Student: The site centres on a tyrosine in one of the target's strands. What are we working with?

Tutor: The target is an mRNA interferase from Bacillaceae, and the binder is a nanobody, numbered sequentially rather than by an antibody scheme. All structures and binding changes here come from computer prediction, not from experiments.

Student: The target sequence is: MRIKRGNIHYVNFSSNRGSSIQRGVRPALILQCDAGNKHSTTTTVIPISSKQKGLPMHVRIDKSDCKMGELECTSYVFCEQIRVVNQDDVHSKICVVHKNVLERIHTALMIHLGFKKNKEKKEKLATV

The nanobody, which receives every swap, starts as: QVQLQESGGGLVQAGGSLRLSCAASGSISSIPHMGWYRQAPGKQRELLASISKNGIPMYADSVKDRFTISRDNAKNTVYLQINSLKPEDTAVYYCNSIARLGPDGYEIYWGQGTQVTVSS

Folding the sequences together gives this model.
């Protein structure tokens, strides 16, 4: 199975799938469960950036967080940018992350979706 | 700005081998990530193997142990050695190049493909 949860791939986020040149490609982490990956034409991904923006739903990943393959540099999973893509837009695998990265992403998504409060922001908002 | 040309395809008997080549030309400013795909009639394009700028390969489970990817950076060329060929390996084989244009921006360039036909 080519597309597995916890893999990082190059993903085409543009609508130029049939072109000999595809622009709008970024690294992204596959978050969809593997039952979904096996039985759907789509998958759910989170884009990755080399830029640190400091938001509470951003998960830092270092080279040591890859159990297979390699990242070029410290990267950040921008969980607020979670989205669905066609599996045909998922290209070469970059690396496979350790399970603890997926656990940190789960927490970041809970913050993004309002199921868990960001403790730092909660403390700031509570000052009177 | 990058052109890719595959070669080395052809007709081969089952159990045989071929070495596919993908030469890159044009505006090449850095060593790109390279990949090999195939597409059989009526099927979706399938990733077979990729190789990072540092020479780290990755393989699809379906071709692991039969296919080997390698690169020669001095020639801007990537190779796919395909062994123990079966009729189900019959397809057009494509290479691609994934070039970094900015901190988070990449582009994918595709070749025209080379036909591999495996007879029983």
């Amino acid at each position: 199975m080519r597309i597995k949860r916890g893999n990082i791939h190059y993903v085409n986020f543009s609508s130029n799938r049939g072109s000999s040149i595809q622009r709008g490609v970024r690294p992204a982490l596959i978050l969809q469960c593997d039952a979904g990956n096996k039985h759907s034409t789509t998958t759910t991904v989170i884009p990755i950036s080399s830029k640190q923006k400091g938001l509470p739903m951003h998960v830092r990943i270092d080279k040591s967080d890859c159990k297979m393959g390699e990242l070029e540099c410290t990267s950040y999973v921008f969980c607020e940018q979670i989205r669905v893509v066609n599996q045909d837009d998922v290209h070469s695998k970059i690396c496979v992350v350790h399970k603890n990265v997926l656990e940190r992403i789960h927490t970041a998504l809970m913050i993004h979706l309002g199921f868990k409060k960001n403790k730092e922001k909660k403390e700031k908002l509570a000052t009177v | 700005q990058v052109q890719l040309q595959e070669s080395g395809g052809g007709l081969v008997q089952a159990g045989g081998s071929l070495r596919l080549s993908c030469a890159a030309s044009g505006s090449i400013s850095s060593i790109p990530h390279m990949g090999w795909y195939r597409q059989a009639p009526g099927k979706q394009r399938e990733l077979l193997a990729s190789i990072s700028k540092n020479g780290i390969p990755m393989y699809a489970d379906s071709v692991k142990d039969r296919f080997t990817i390698s690169r020669d950076n001095a020639k801007n060329t990537v190779y796919l050695q395909i062994n123990s060929l079966k009729p189900e390996d019959t397809a057009v084989y494509y290479c691609n190049s994934i070039a970094r244009l900015g901190p988070d921006g990449y582009e994918i360039y595709w070749g025209q493909g080379t036909q591999v036909t495996v007879s029983s």

In round one, what happens to binding with tyrosine in place of Asn54, lysine in place of Arg100 and tryptophan in place of Asp104?

Tutor: It is predicted to deteriorate sharply. Asn54, in CDR2, hydrogen-bonds to target Glu70. In CDR3, Arg100 forms a salt bridge with target Glu72, and Asp104 hydrogen-bonds to target Ser49 and Ser50. The replacements keep none of these bonds.

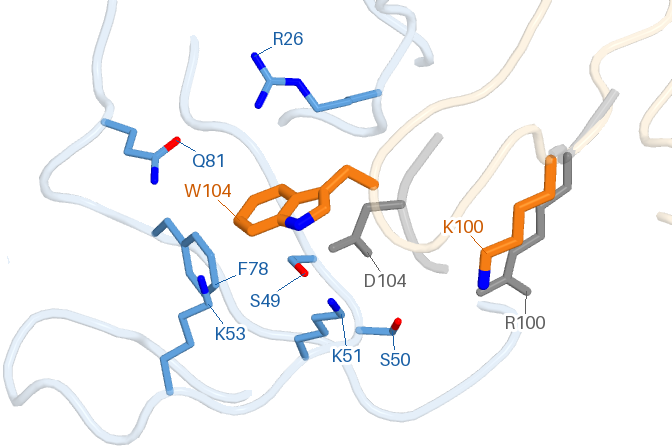
Tryptophan in place of Asp104 and lysine in place of Arg100 near target Arg26, Ser49 and Lys51, with old side chains gray, new ones orange and target residues blue. Dashes in these pictures mark polar contacts in a single prediction; a bond that most other predictions lack is treated as absent in the text.

Student: What would you anticipate from serine in place of Asp104 alone?

Tutor: Essentially no predicted change, so the starting sequence remains the working design. Serine trades the bonds to target Ser49 and Ser50 for a backbone hydrogen bond with target Arg26. Aspartate seems dispensable.

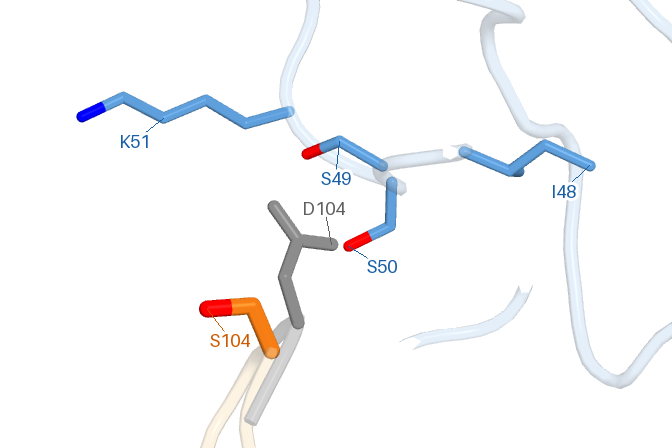
Serine in place of Asp104, beside target Ser49 and Ser50.

Student: Are asparagine in place of Tyr106, alanine in place of Glu107 and leucine in place of Tyr109 harmful or helpful?

Tutor: Very harmful, the prediction says. In CDR3, Tyr106 lies against target Tyr10, Val25 and Pro27, whereas asparagine reaches only Val25. Alanine loses the salt bridge to target Arg23, while leucine still meets target Ile21. Lost nonpolar contact and lost charge pairing may both matter.

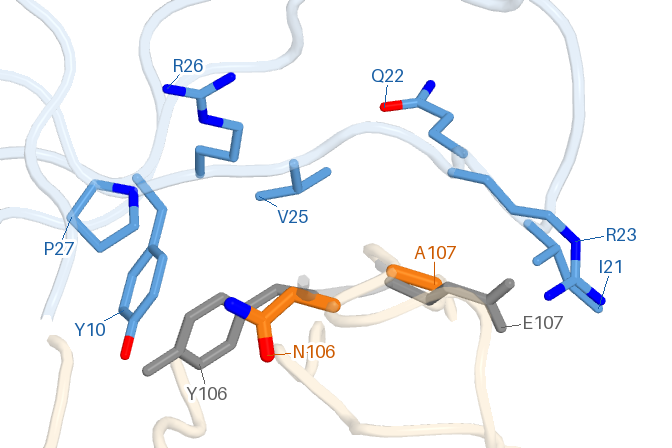
Asparagine in place of Tyr106 and alanine in place of Glu107, near target Tyr10, Arg23 and Val25.

Student: What happens with threonine in place of Ser52, glutamate in place of Ile56 and arginine in place of Asp104?

Tutor: Predicted binding falls steeply. Ser52 and Ile56 both contact target Glu70, so a new glutamate there might be repelled. But the variant cannot be placed reliably on the target, leaving no contacts to check.

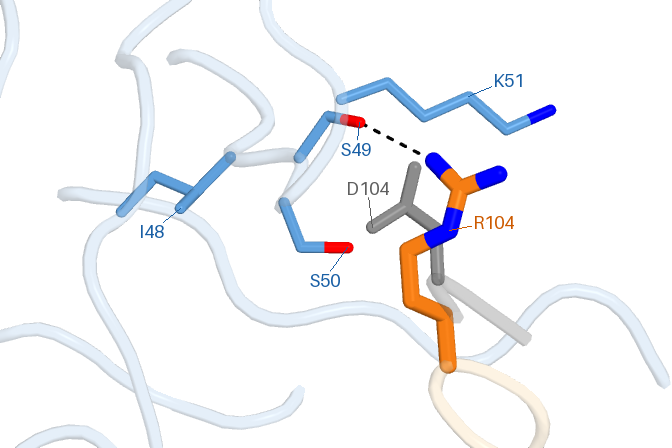
Arginine in place of Asp104, with target Ser49, Ser50 and Lys51.

Student: What would you expect from tyrosine in place of Asp104, valine in place of Tyr106 and valine in place of Ile108?

Tutor: A large computed decline, with no trustworthy docking. Tyr106 and Ile108 both cover target Val25, and shrinking them may leave that patch poorly filled, though the new tyrosine could also be responsible.

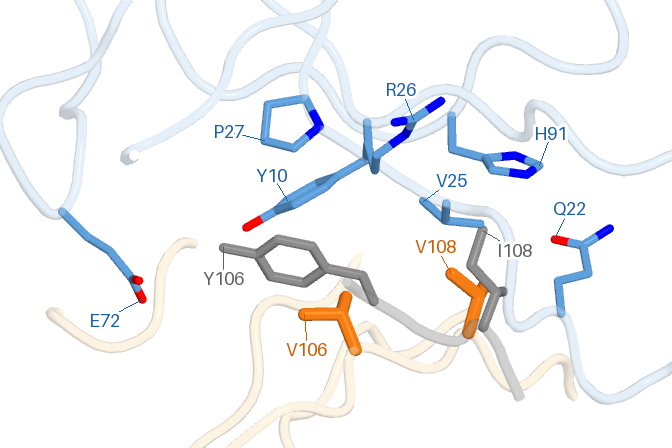
Valines in place of Tyr106 and Ile108, with target Tyr10, Val25 and His91.

Student: Do isoleucine in place of Asn54, lysine in place of Arg100 and arginine in place of Tyr106 hurt or help?

Tutor: They hurt, in the model. Arg106 still contacts target Tyr10 and Val25 and gains a salt bridge to Glu72, but misses Pro27. Meanwhile, binder positions 54 and 100 lose their bonds to target Glu70 and Glu72.

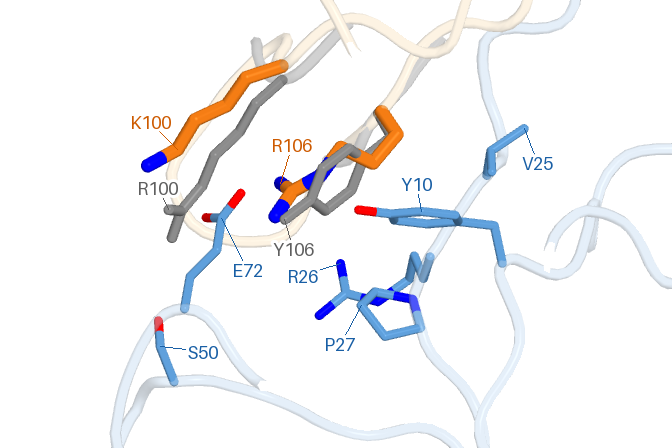
Arginine in place of Tyr106 and lysine in place of Arg100, near target Tyr10 and Glu72.

Student: What happens with just tyrosine in place of Glu107?

Tutor: Predicted binding weakens. Tyrosine rests against target Ile21 and Arg23 but cannot keep the salt bridge to that arginine. This lone swap suggests that charge is worth more here than extra surface.

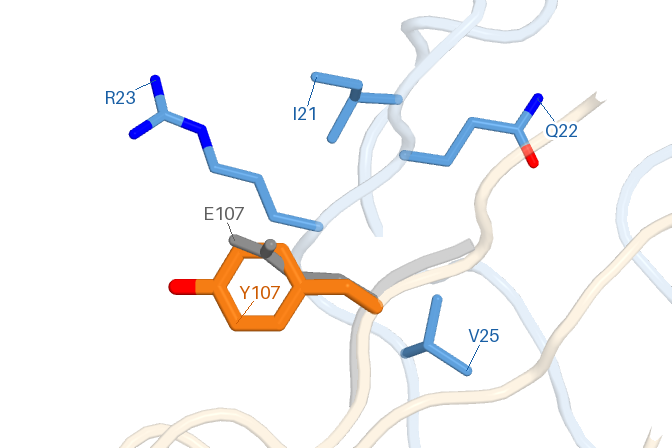
Tyrosine in place of Glu107, beside target Ile21 and Arg23.

Student: What do you anticipate from glutamine in place of Arg100, threonine in place of Asp104 and histidine in place of Glu107?

Tutor: A predicted decline. Gln100 and Thr104 make no lasting contact, and His107 touches target Arg23 without a salt bridge. Losing two charge pairs is a plausible cause.

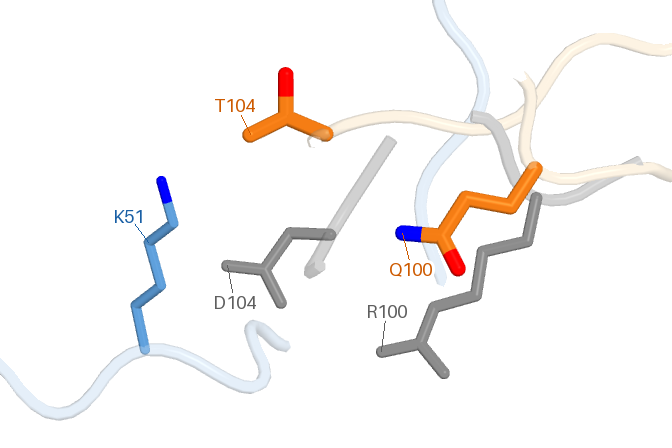
Threonine in place of Asp104 and glutamine in place of Arg100, near target Lys51, with the old binder laid onto the new pose.

Student: Are leucine in place of Gly105, aspartate in place of Glu107 and methionine in place of Ile108 harmful or helpful?

Tutor: Helpful, by prediction, so this becomes the working design. Asp107 preserves the salt bridge to target Arg23. Flexible Met108 keeps isoleucine's contacts with target Val25 and His91 and adds packing against Gln22. Leu105 finds no stable partner. No swap can be credited alone.

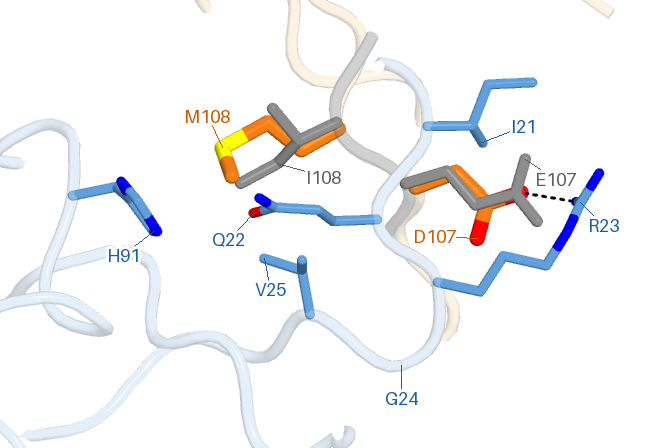
Methionine in place of Ile108 and aspartate in place of Glu107, by target Gln22, Arg23 and His91.

Student: What happens with aspartate in place of Pro103, glutamate in place of Tyr106 and tryptophan in place of Tyr109?

Tutor: Modelled binding deteriorates. Glu106 gives up packing against target Val25 and Pro27 and brings negative charge close to Glu72, probably a poor fit. Position 103 contributes little contact either way, and Trp109 still meets target Ile21.

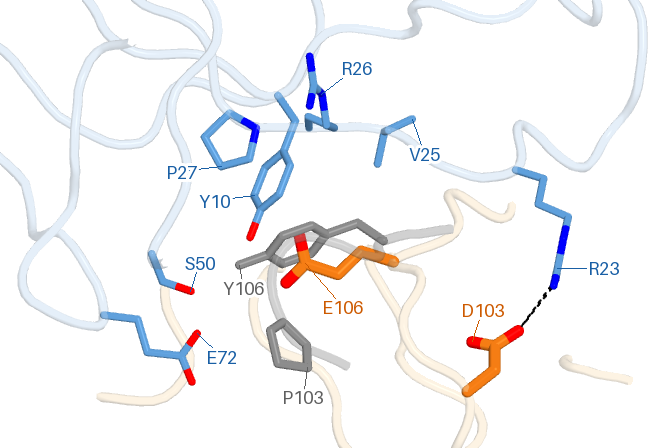
Glutamate in place of Tyr106 and aspartate in place of Pro103, near target Val25, Pro27 and Glu72.

Student: What would you expect from asparagine in place of Ser30, alanine in place of His33 and isoleucine in place of Met108?

Tutor: About the same predicted binding, so nothing is carried forward. In CDR1, position 30 is peripheral, and Ala33 still touches target Tyr10 but loses histidine's hydrogen bond to it. Ile108 packs against the same residues as methionine, so methionine may not be essential.

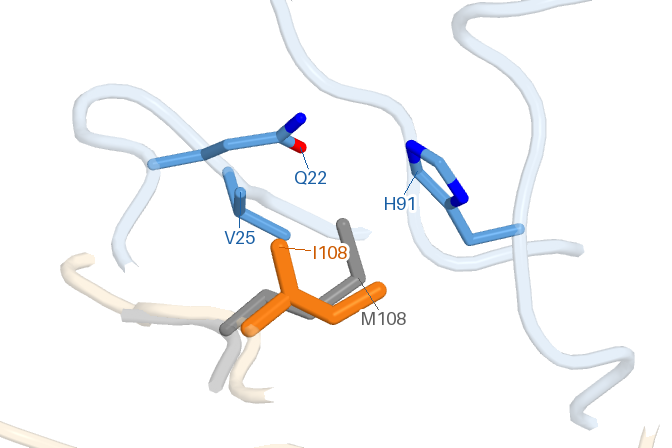
Isoleucine in place of Met108, with target Gln22, Val25 and His91.

Student: Is phenylalanine in place of Met58 harmful or helpful?

Tutor: Helpful, the model suggests, and it joins the working design. In CDR2, Met58 contacts target Met68, Gly69 and Lys93. Phenylalanine keeps those and adds target Met1, Ile94 and Cys95. Its broad ring apparently fills this largely nonpolar patch better.

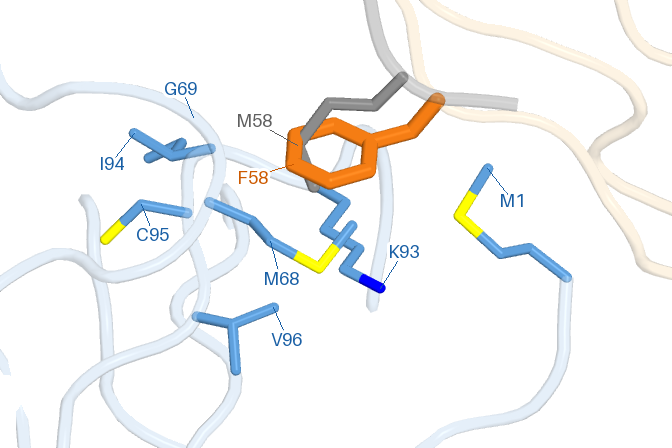
Phenylalanine in place of Met58, among target Met1, Met68, Lys93 and Ile94.

Student: What happens with arginine in place of the binder's Ser50, lysine in place of Arg100 and threonine in place of Met108?

Tutor: Predicted binding drops heavily. Lys100 keeps the salt bridge to target Glu72, but Thr108 loses target Val25. The nanobody shifts, and its framework lets go of target Met1. Arg50 still meets target Ser92, though its bulk may force the move.

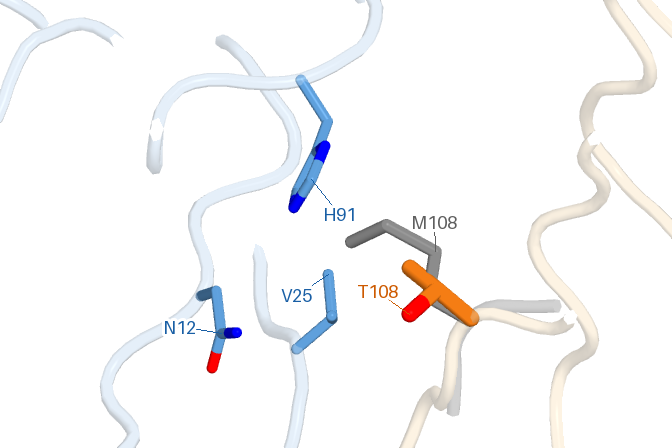
Threonine in place of Met108, near target Val25 and His91.

Student: What do you anticipate from arginine in place of the binder's Ser50, histidine in place of its Lys53 and leucine in place of Asp107?

Tutor: A large predicted decline. Arg50 meets target His91 rather than Ser92, His53 loses lysine's salt bridge to target Glu72, and Leu107 offers target Arg23 no charge. The framework again releases target Met1, which casts suspicion on Arg50 without isolating it.

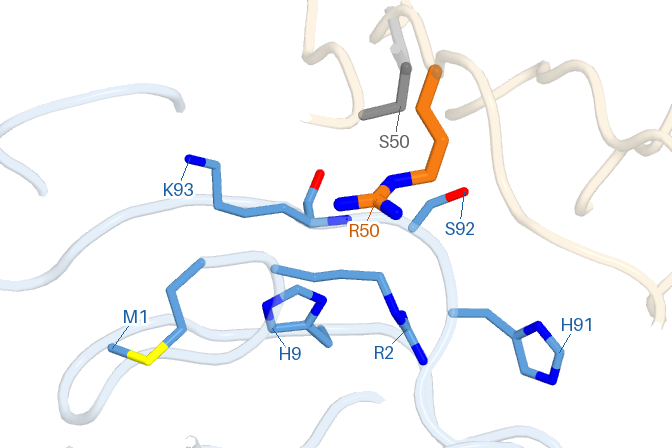
Arginine in place of binder Ser50, near target Met1, His91 and Ser92.

Student: Do asparagine in place of Ser30, valine in place of His33 and phenylalanine in place of Tyr106 hurt or help?

Tutor: They help, in the prediction, and all enter the working design. Phe106 keeps the ring against target Tyr10, Val25 and Pro27, so the hydroxyl seems unnecessary. Val33 retains target Tyr10 and Ser92, while Asn30 only grazes target Glu72. The contacts do not clearly explain the gain.

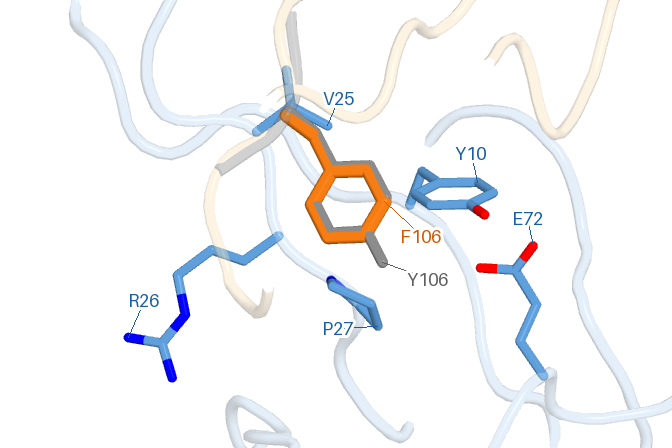
Phenylalanine in place of Tyr106, against target Tyr10, Val25 and Pro27.

Student: What happens with asparagine in place of the binder's Lys53?

Tutor: Predicted binding stays level, so lysine remains. Its salt bridge to target Glu72 disappears at little apparent cost, perhaps because binder Arg100 also pairs with that glutamate.

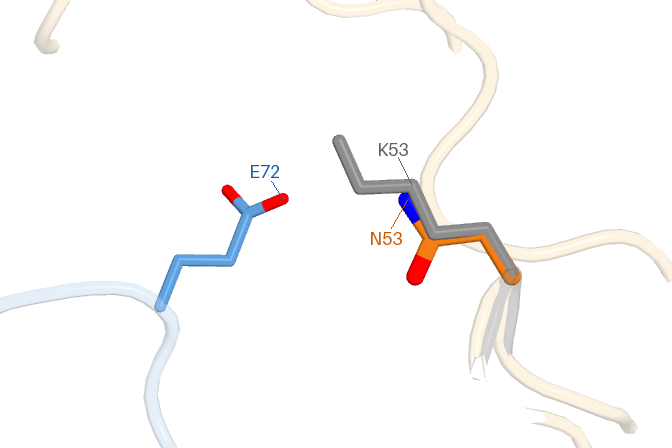
Asparagine in place of binder Lys53, beside target Glu72.

Student: Which design comes out best overall?

Tutor: The one carrying Asn30, Val33, Phe58, Leu105, Phe106, Asp107 and Met108, which is predicted to bind far better than the start: QVQLQESGGGLVQAGGSLRLSCAASGSISNIPVMGWYRQAPGKQRELLASISKNGIPFYADSVKDRFTISRDNAKNTVYLQINSLKPEDTAVYYCNSIARLGPDLFDMYWGQGTQVTVSS

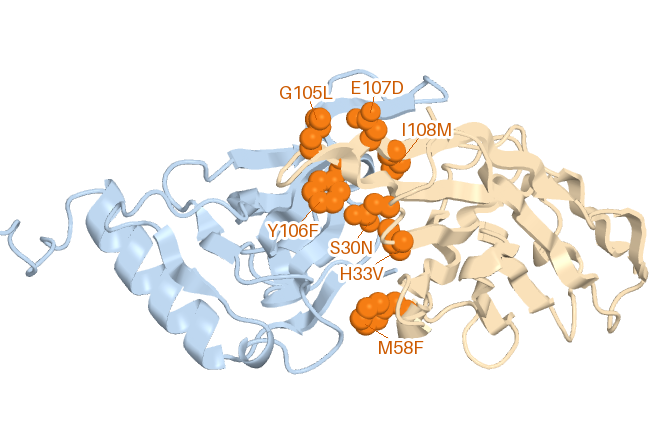
The final complex, with the target pale blue, the binder pale orange and side chains that differ from the start as orange spheres.

Student: So what does this target want?

Tutor: The predictions favor aromatic rings at binder position 106, over target Tyr10, Val25 and Pro27, and at 58, beside target Met1 and Ile94. They favor an acid at 107 for target Arg23, and a sizeable nonpolar side chain at 108, by target Gln22 and His91. Binder Asn54 and Arg100 supply polar partners for target Glu70 and Glu72, while CDR3 and neighbouring Trp110 make backbone hydrogen bonds along target Ser20 to Val25.

Position 104 tolerates serine, and 53 tolerates asparagine. The predictions argue against removing the acid at 107 and, less firmly because those swaps come in groups, against bulk at 50 or 104 and small or charged residues at 106.